User: The starting design is a 90-residue minibinder against acylphosphatase. How does it sit?

Target: MKNVGAHALIEGRVQGVCFRMDTRRAALERNVMGWVRNLPDGRVEALFEGKESDVKSMLKWCESGPVLASVRKVTVDWRDYTGKFDSFEIVFW

Starting binder: SDFESSPEGQRIFAEIERKEQVALRLLAALQAAVASGASEGEIARLKRELKRTAKEIYDLIMNNFNKDKITREKNKAGYEQLMRAIDALR

Structure prediction before any mutation:
Amino acid sequence: MKNVGAHALIEGRVQGVCFRMDTRRAALERNVMGWVRNLPDGRVEALFEGKESDVKSMLKWCESGPVLASVRKVTVDWRDYTGKFDSFEIVFW
Amino acid sequence: SDFESSPEGQRIFAEIERKEQVALRLLAALQAAVASGASEGEIARLKRELKRTAKEIYDLIMNNFNKDKITREKNKAGYEQLMRAIDALR
């Protein structure tokens, strides 16, 4: 089982719809660590770290997001696993 | 934790989101005021309003969501950078 990192940029109607809070819940359920934040340009940015299957599951979840979201695009940049995160957190703007 | 699924956690997060929309409007207003050569007083007022709103957002996040040292450091650095950027606007 390989550990990976994934940097995600999520576009659409994704701010003001509880995206970050639901991302945190979904990540913790999947044992995925890292962070999520809103960008000033209206996108959501996240870093996911964990087992490859769990991170892929998390990215699949991001394609839909919470019920009020309308996700247009998820852009993924795969990265090396760092192992430095002990939780999944919402970060400041 | 159950905080995020609780009514209080949901209410706090909704408040964070509402304040973020206010902050975006204030930032846009400040940038427009600088670009149009608005008075020093109007620019100072917009800076104060934006800094106050940003601090409220920061405090809500730091008090309710940040358990991880690396995330706390990232948030503090981002907040400090934002404060400096606001002060630099003429």

Model: All structures and binding effects here are computed, not measured. The binder's second and third helices gather around target loop residues Ile90 to Trp93. Along its first helix, Phe13 lies against target Cys18, Arg20, Met21 and Ile90, and Glu20 forms a salt bridge with target Arg20. Every substitution is in the binder, and each mutant is built on and compared with the incumbent, the best design so far.

User: What does Asn66→Ala do?

Model: Asn66, in a binder loop, hydrogen-bonds to the backbone of target Ile90. The mutant is a far better predicted binder and becomes the incumbent. Ala66 has no lasting contact, and binder Leu24 loses target Trp93, so the contacts don't explain the gain.

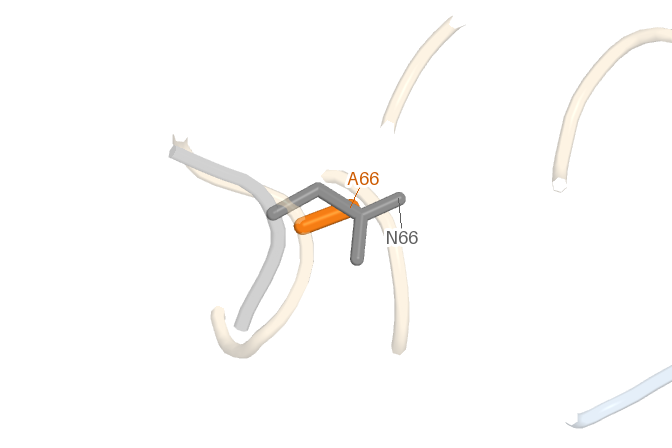
Asn66→Ala, with the old binder overlaid on the new pose, the old side chain gray and the new orange; target residues, otherwise blue, are too distant to appear. Throughout, dashed lines are the polar contacts of just the one model drawn; the text counts only contacts that most of the models share.

User: And Glu4→Leu?

Model: This loop glutamate forms a salt bridge with target Arg24. Predicted binding is essentially unchanged, and the incumbent stays. Leu4 rests against target Met21 and Arg24, while binder Asp2 takes up the salt bridge, perhaps compensating.

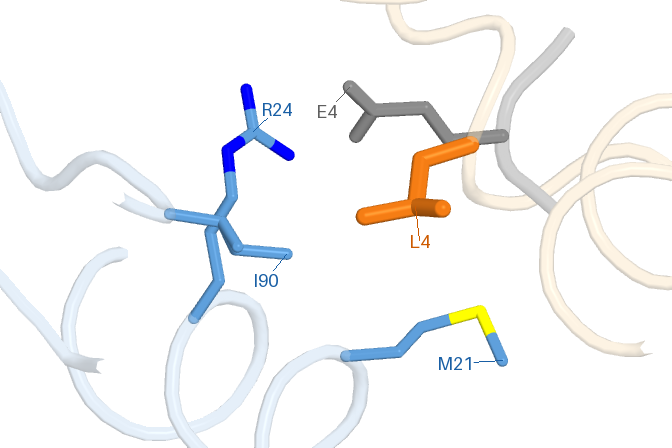
Glu4→Leu beside target Met21, Arg24 and Ile90.

User: What about Glu17→Met/Phe65→Met?

Model: Glu17, in the first helix, touches target Gly16, hydrogen-bonds to the target's Cys18 backbone and pairs with its Arg20. Phe65, in the second, touches target Met21. Predicted binding is greatly reduced. No reliable pose emerges; losing the polar contacts may matter, but neither substitution is isolated.

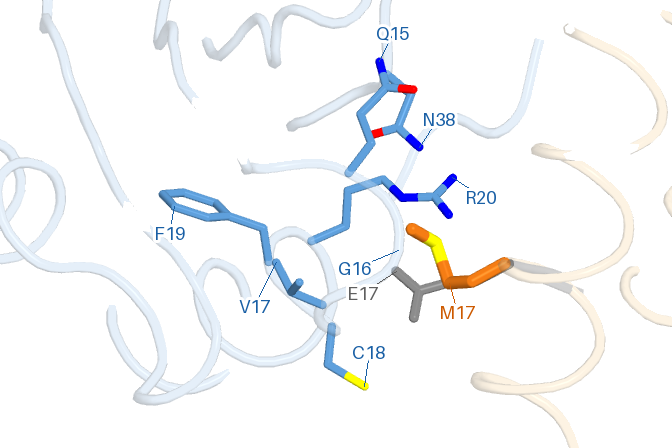
Glu17→Met overlaid on the earlier pose, near target Gly16, Cys18 and Arg20.

User: Glu17→Val/Leu24→Trp?

Model: Glu17 has those same contacts, and Leu24, further along its helix, meets target Pro40. This is a far poorer predicted binder, with no dependable placement. Valine cannot replace glutamate's hydrogen bond, and tryptophan may be too bulky; either could be responsible.

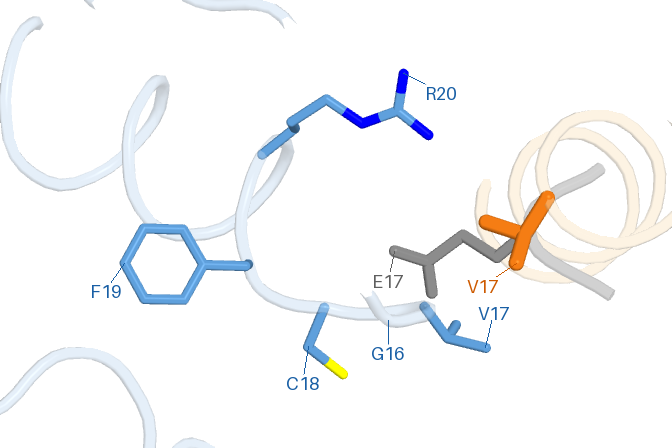
Glu17→Val near target Gly16, Cys18 and Arg20.

User: How does Phe13→Asp/Glu17→Asp fare?

Model: A turn from Glu17 and its polar contacts, Phe13 now touches target Cys18, Arg20, Met21, Ile90 and Phe92. Predicted binding is sharply reduced, and the pose is uncertain. Asp13 would put charge on a largely nonpolar patch, while the shorter Asp17 may not reach its partners.

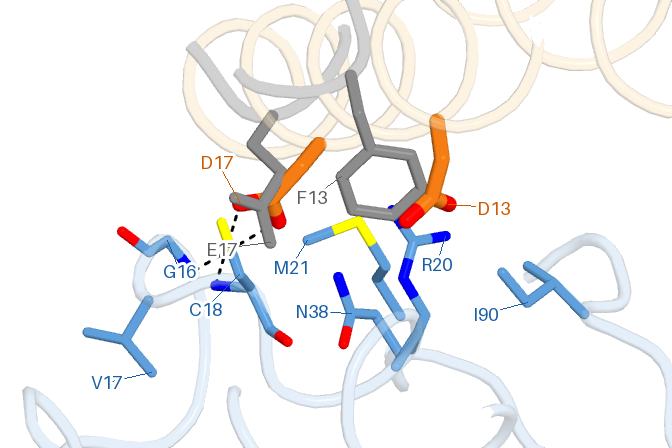
Phe13→Asp/Glu17→Asp with target Cys18, Arg20, Met21 and Ile90.

User: And Gln10→Met/Ile61→Val?

Model: Gln10, in the first helix, grazes target Met21; Ile61, in the second, lies against target Phe92 and Trp93. Predicted binding is about the same, so neither is kept. Met10 finds no regular partner, and Val61 retains target Phe92, which may suffice.

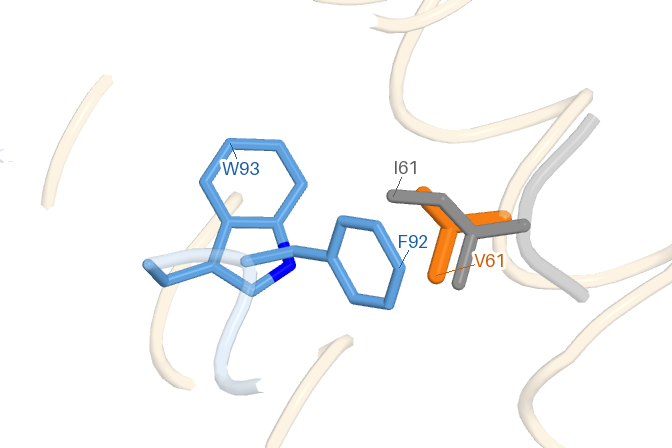
Ile61→Val beside target Phe92 and Trp93.

User: What happens with Glu20→Arg?

Model: Glu20 pairs with target Arg20 from the first helix. The result is a much poorer predicted binder that cannot be placed with confidence. Reversing the charge probably turns attraction into repulsion.

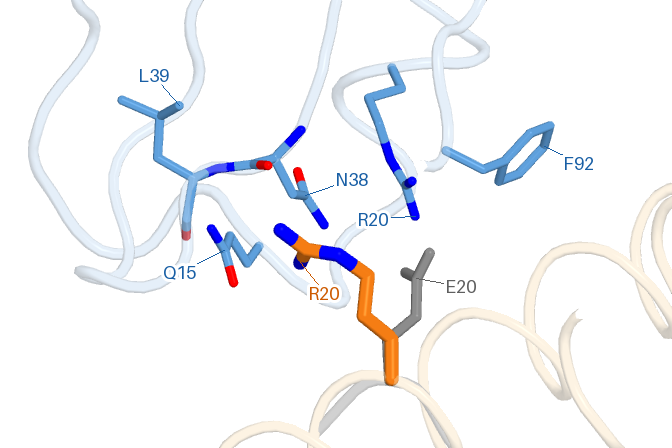
Glu20→Arg overlaid on the earlier pose, near target Arg20 and Asn38.

User: Tyr58→Phe/Asn75→Glu?

Model: Tyr58 in the second helix and Asn75 in the third both touch target Trp93, and Asn75 hydrogen-bonds to it. Predicted binding is greatly reduced, leaving no trustworthy pose. A charge beside the target's aromatic rings may be costly, though the lost tyrosine hydroxyl could also contribute.

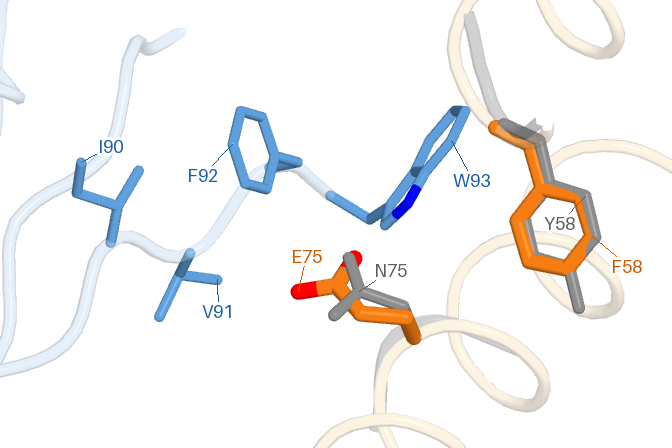
Tyr58→Phe/Asn75→Glu overlaid on the earlier pose, near target Phe92 and Trp93.

User: What about Ile61→Phe?

Model: Ile61 contacts target Phe92 and Trp93. The mutant is a poorer predicted binder. Phe61 reaches target Ile90 and Phe92, and binder Thr71 gains a hydrogen bond to target Glu89. It gives up target Trp93, but so does Val61 without evident cost, so the cause is unclear.

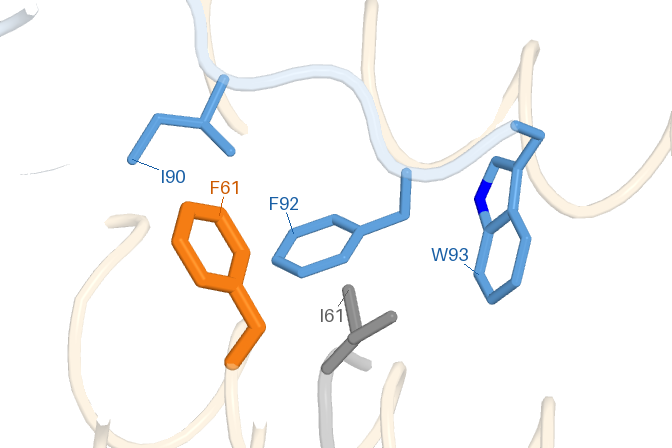
Ile61→Phe with target Ile90, Phe92 and Trp93.

User: And Ser5→Glu/Lys74→Met?

Model: Neither Ser5, in the opening loop, nor Lys74, in the third helix, has a persistent contact in the incumbent. Predicted binding is improved, and both carry forward. Glu5 forms a salt bridge with target Arg25, and Met74 lies on target Trp35. Binder Leu24 regains target Trp93, and the backbones of binder Lys67 and Asp68 hydrogen-bond to target Glu89. The charge pair, the nonpolar packing or removing a positive charge near target Arg37 could each help.

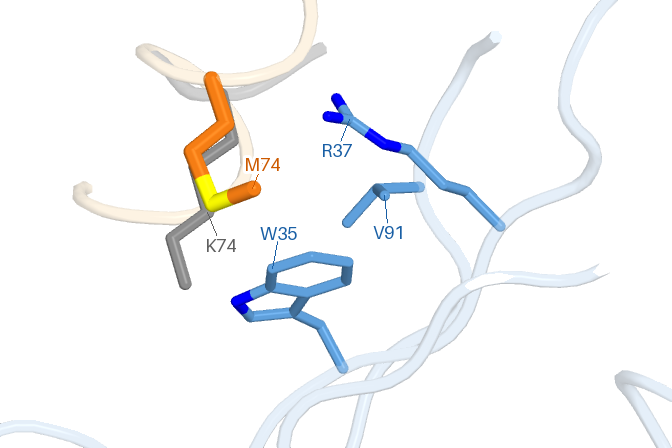
Lys74→Met, with the old binder overlaid on the new pose, near target Trp35, Arg37 and Val91.

User: Met74→Asp?

Model: Met74 rests on target Trp35. With aspartate there, predicted binding is strongly reduced, and no convincing pose remains. A short, charged side chain probably cannot cover that ring as methionine does.

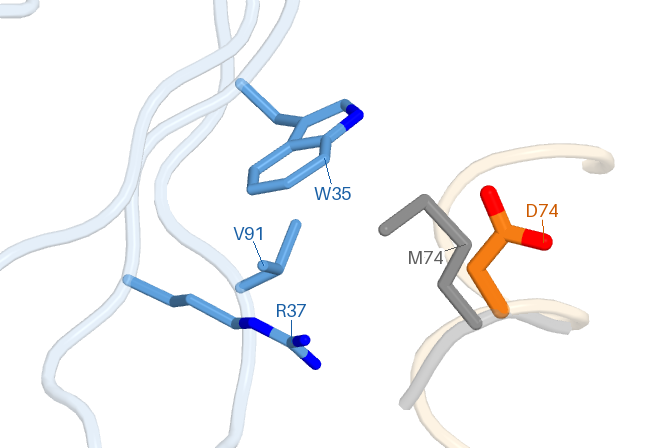
Met74→Asp near target Trp35, Arg37 and Val91.

User: What does Glu4→Arg/Ala66→Gln do?

Model: Glu4 touches target Met21 and pairs with target Arg24, while Ala66 just brushes target Glu89. This mutant is a poorer predicted binder. Arg4 keeps the packing and pairs with target Glu89, but brings like charge close to target Arg24. Gln66 has no stable contact. Elsewhere, some packing is gained, but binder Leu24 and Tyr58 lose target Trp93 and Phe92 respectively. Repulsion may contribute, as may the return of an amide at position 66.

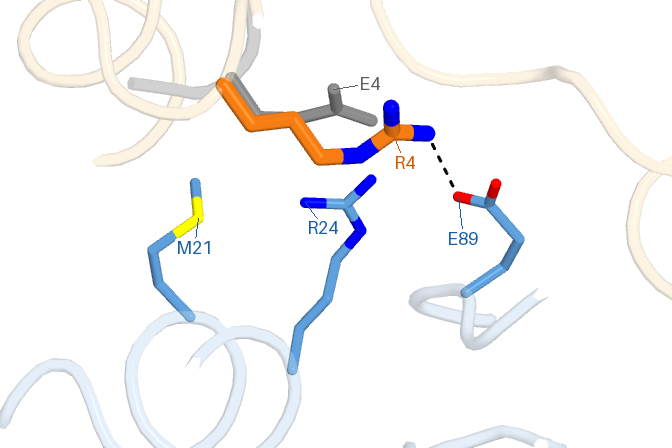
Glu4→Arg with target Met21, Arg24 and Glu89.

User: Glu17→Arg/Leu24→Ile?

Model: Here Glu17 hydrogen-bonds to the backbone of target Gly16 and Cys18, and Leu24 meets target Pro40 and Trp93. Predicted binding is greatly reduced, with the placement unresolved. Target Arg20 may repel the arginine, or the branched isoleucine may fit badly.

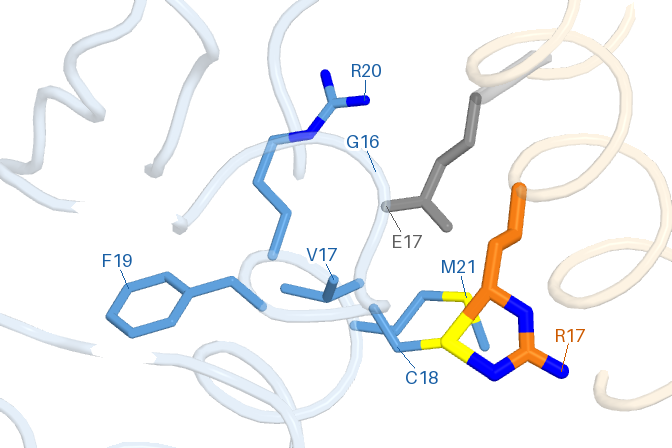
Glu17→Arg near target Gly16, Cys18 and Arg20.

User: How about Glu20→Leu/Leu82→Phe?

Model: Glu20 pairs with target Arg20 and hydrogen-bonds to target Asn38; Leu82, in the third helix, touches target Phe92 and Trp93. Predicted binding is roughly unchanged, and the incumbent stands. The binder shifts: both new residues meet target Trp93, and binder Phe13 and Ile16 reach target Phe92. Nonpolar packing may offset the lost polar contacts.

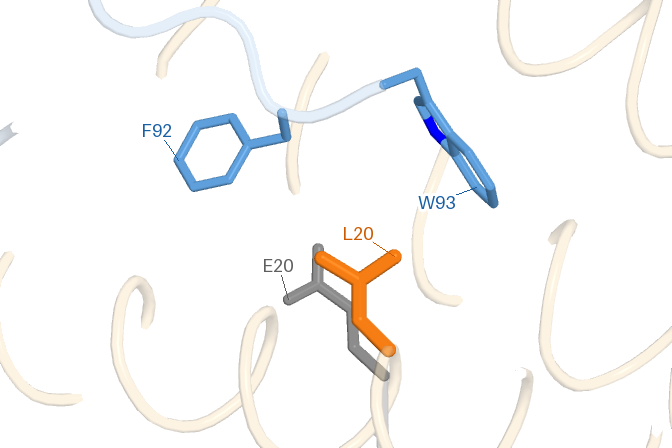
Glu20→Leu, with the old binder overlaid on the new pose, beside target Phe92 and Trp93.

User: And Glu4→Leu/Ile61→Phe?

Model: Glu4 touches target Met21 and pairs with target Arg24; Ile61 now contacts target Val91 and Phe92. The mutant is a far better predicted binder and takes over as incumbent. Leu4 lies against target Met21 and Arg24, and Phe61 spans target Ile90, Val91 and Phe92, although binder Glu17 loses its hydrogen bonds to the target backbone. Neither substitution helps singly in the earlier incumbent, so the gain seems to depend on their pairing or on the intervening changes.

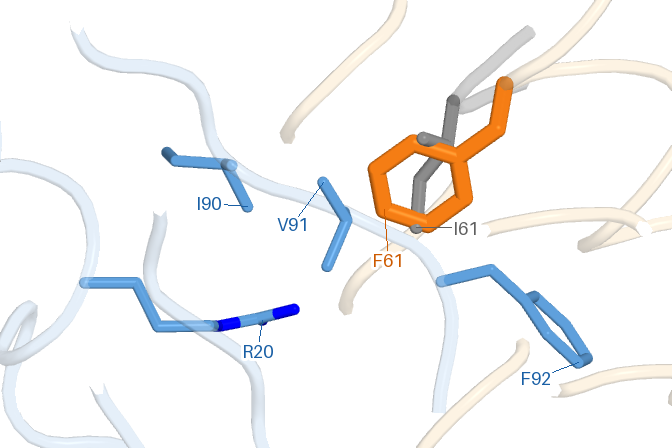
Ile61→Phe with target Arg20, Ile90, Val91 and Phe92.

User: Phe13→Leu/Glu17→Ala?

Model: Phe13 sits against target Arg20, Met21 and Ile90, while Glu17 only skims target Arg20. Predicted binding is much reduced. Both new residues touch target Val17, and Leu13 keeps target Met21 but loses the other partners. The missing ring is a plausible cause, though Ala17 cannot be excluded.

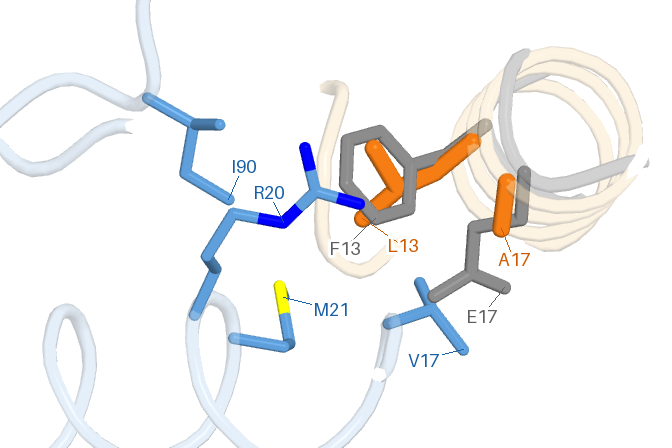
Phe13→Leu/Glu17→Ala with target Val17, Arg20, Met21 and Ile90.

User: What about Phe61→Trp/Asn75→Phe?

Model: Phe61 covers target Ile90 to Phe92, and Asn75 touches target Phe92 and hydrogen-bonds to its backbone. This is a far poorer predicted binder. Trp61 keeps the packing and adds a hydrogen bond to the target's Ile90 backbone. Phe75 meets target Phe92 and Trp93 but cannot make asparagine's bond. That loss, or crowding by the larger rings, may outweigh the additions.

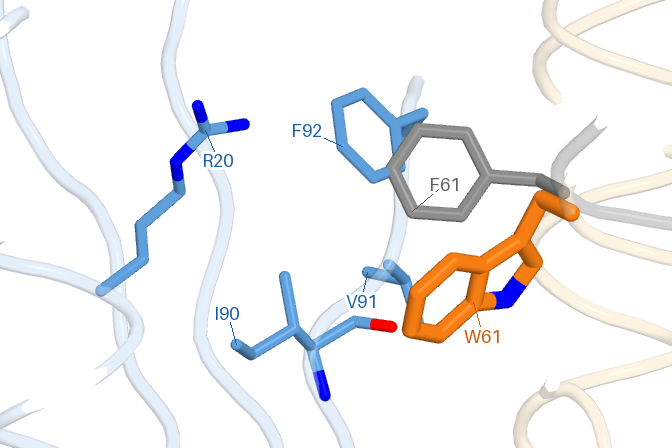
Phe61→Trp beside target Ile90, Val91 and Phe92.

User: And Phe61→Met?

Model: Phe61 again starts on target Ile90, Val91 and Phe92. Predicted binding is about level, so the incumbent remains. Met61 reaches the same residues, suggesting that nonpolar coverage matters more here than aromaticity.

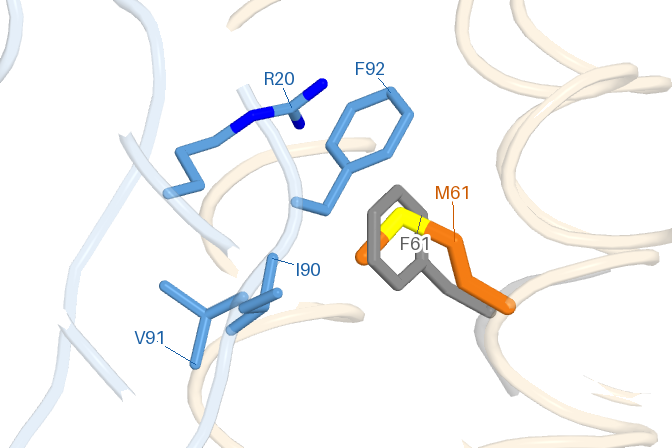
Phe61→Met beside target Ile90, Val91 and Phe92.

User: Which design is best overall?

Model: The one carrying Glu4→Leu/Ser5→Glu/Ile61→Phe/Asn66→Ala/Lys74→Met. It is a far better predicted binder than the start, with a confidently modelled interface.

Final binder: SDFLESPEGQRIFAEIERKEQVALRLLAALQAAVASGASEGEIARLKRELKRTAKEIYDLFMNNFAKDKITREMNKAGYEQLMRAIDALR

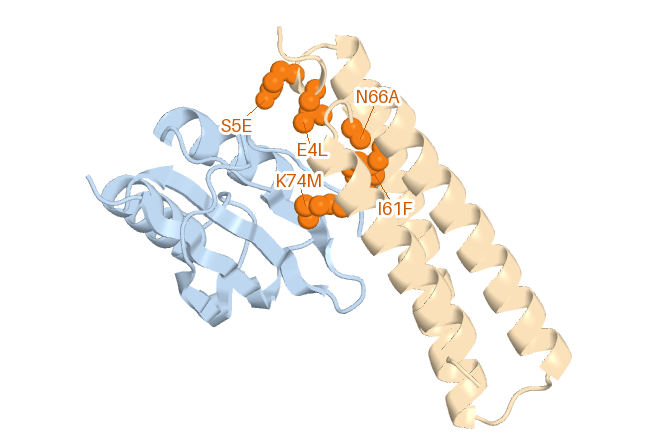
The final complex, with the target pale blue, the binder pale orange and side chains that differ from the start as orange spheres.

User: What does this target want from a binder?

Model: The predictions favor nonpolar cover for target Ile90 to Trp93, supplied by binder Phe13, Ala23, Leu24, Ile57, Tyr58, Tyr79 and Leu82. Binder position 61 takes phenylalanine or methionine when Leu4, Glu5 and Met74 are present. Alanine is preferred to asparagine at 66, and methionine at 74 suits target Trp35.

Around that core, the favored binder sets acidic Asp2, Glu5 and Glu20 against target Arg24, Arg25 and Arg20 respectively, and keeps Asn75 bonded to the target backbone.

The predictions disfavor arginine at binder position 20 and aspartate at 74. Arginine at 4 and replacements of binder Phe13, Glu17, Leu24 or Asn75 also look risky, though that evidence comes only from paired substitutions.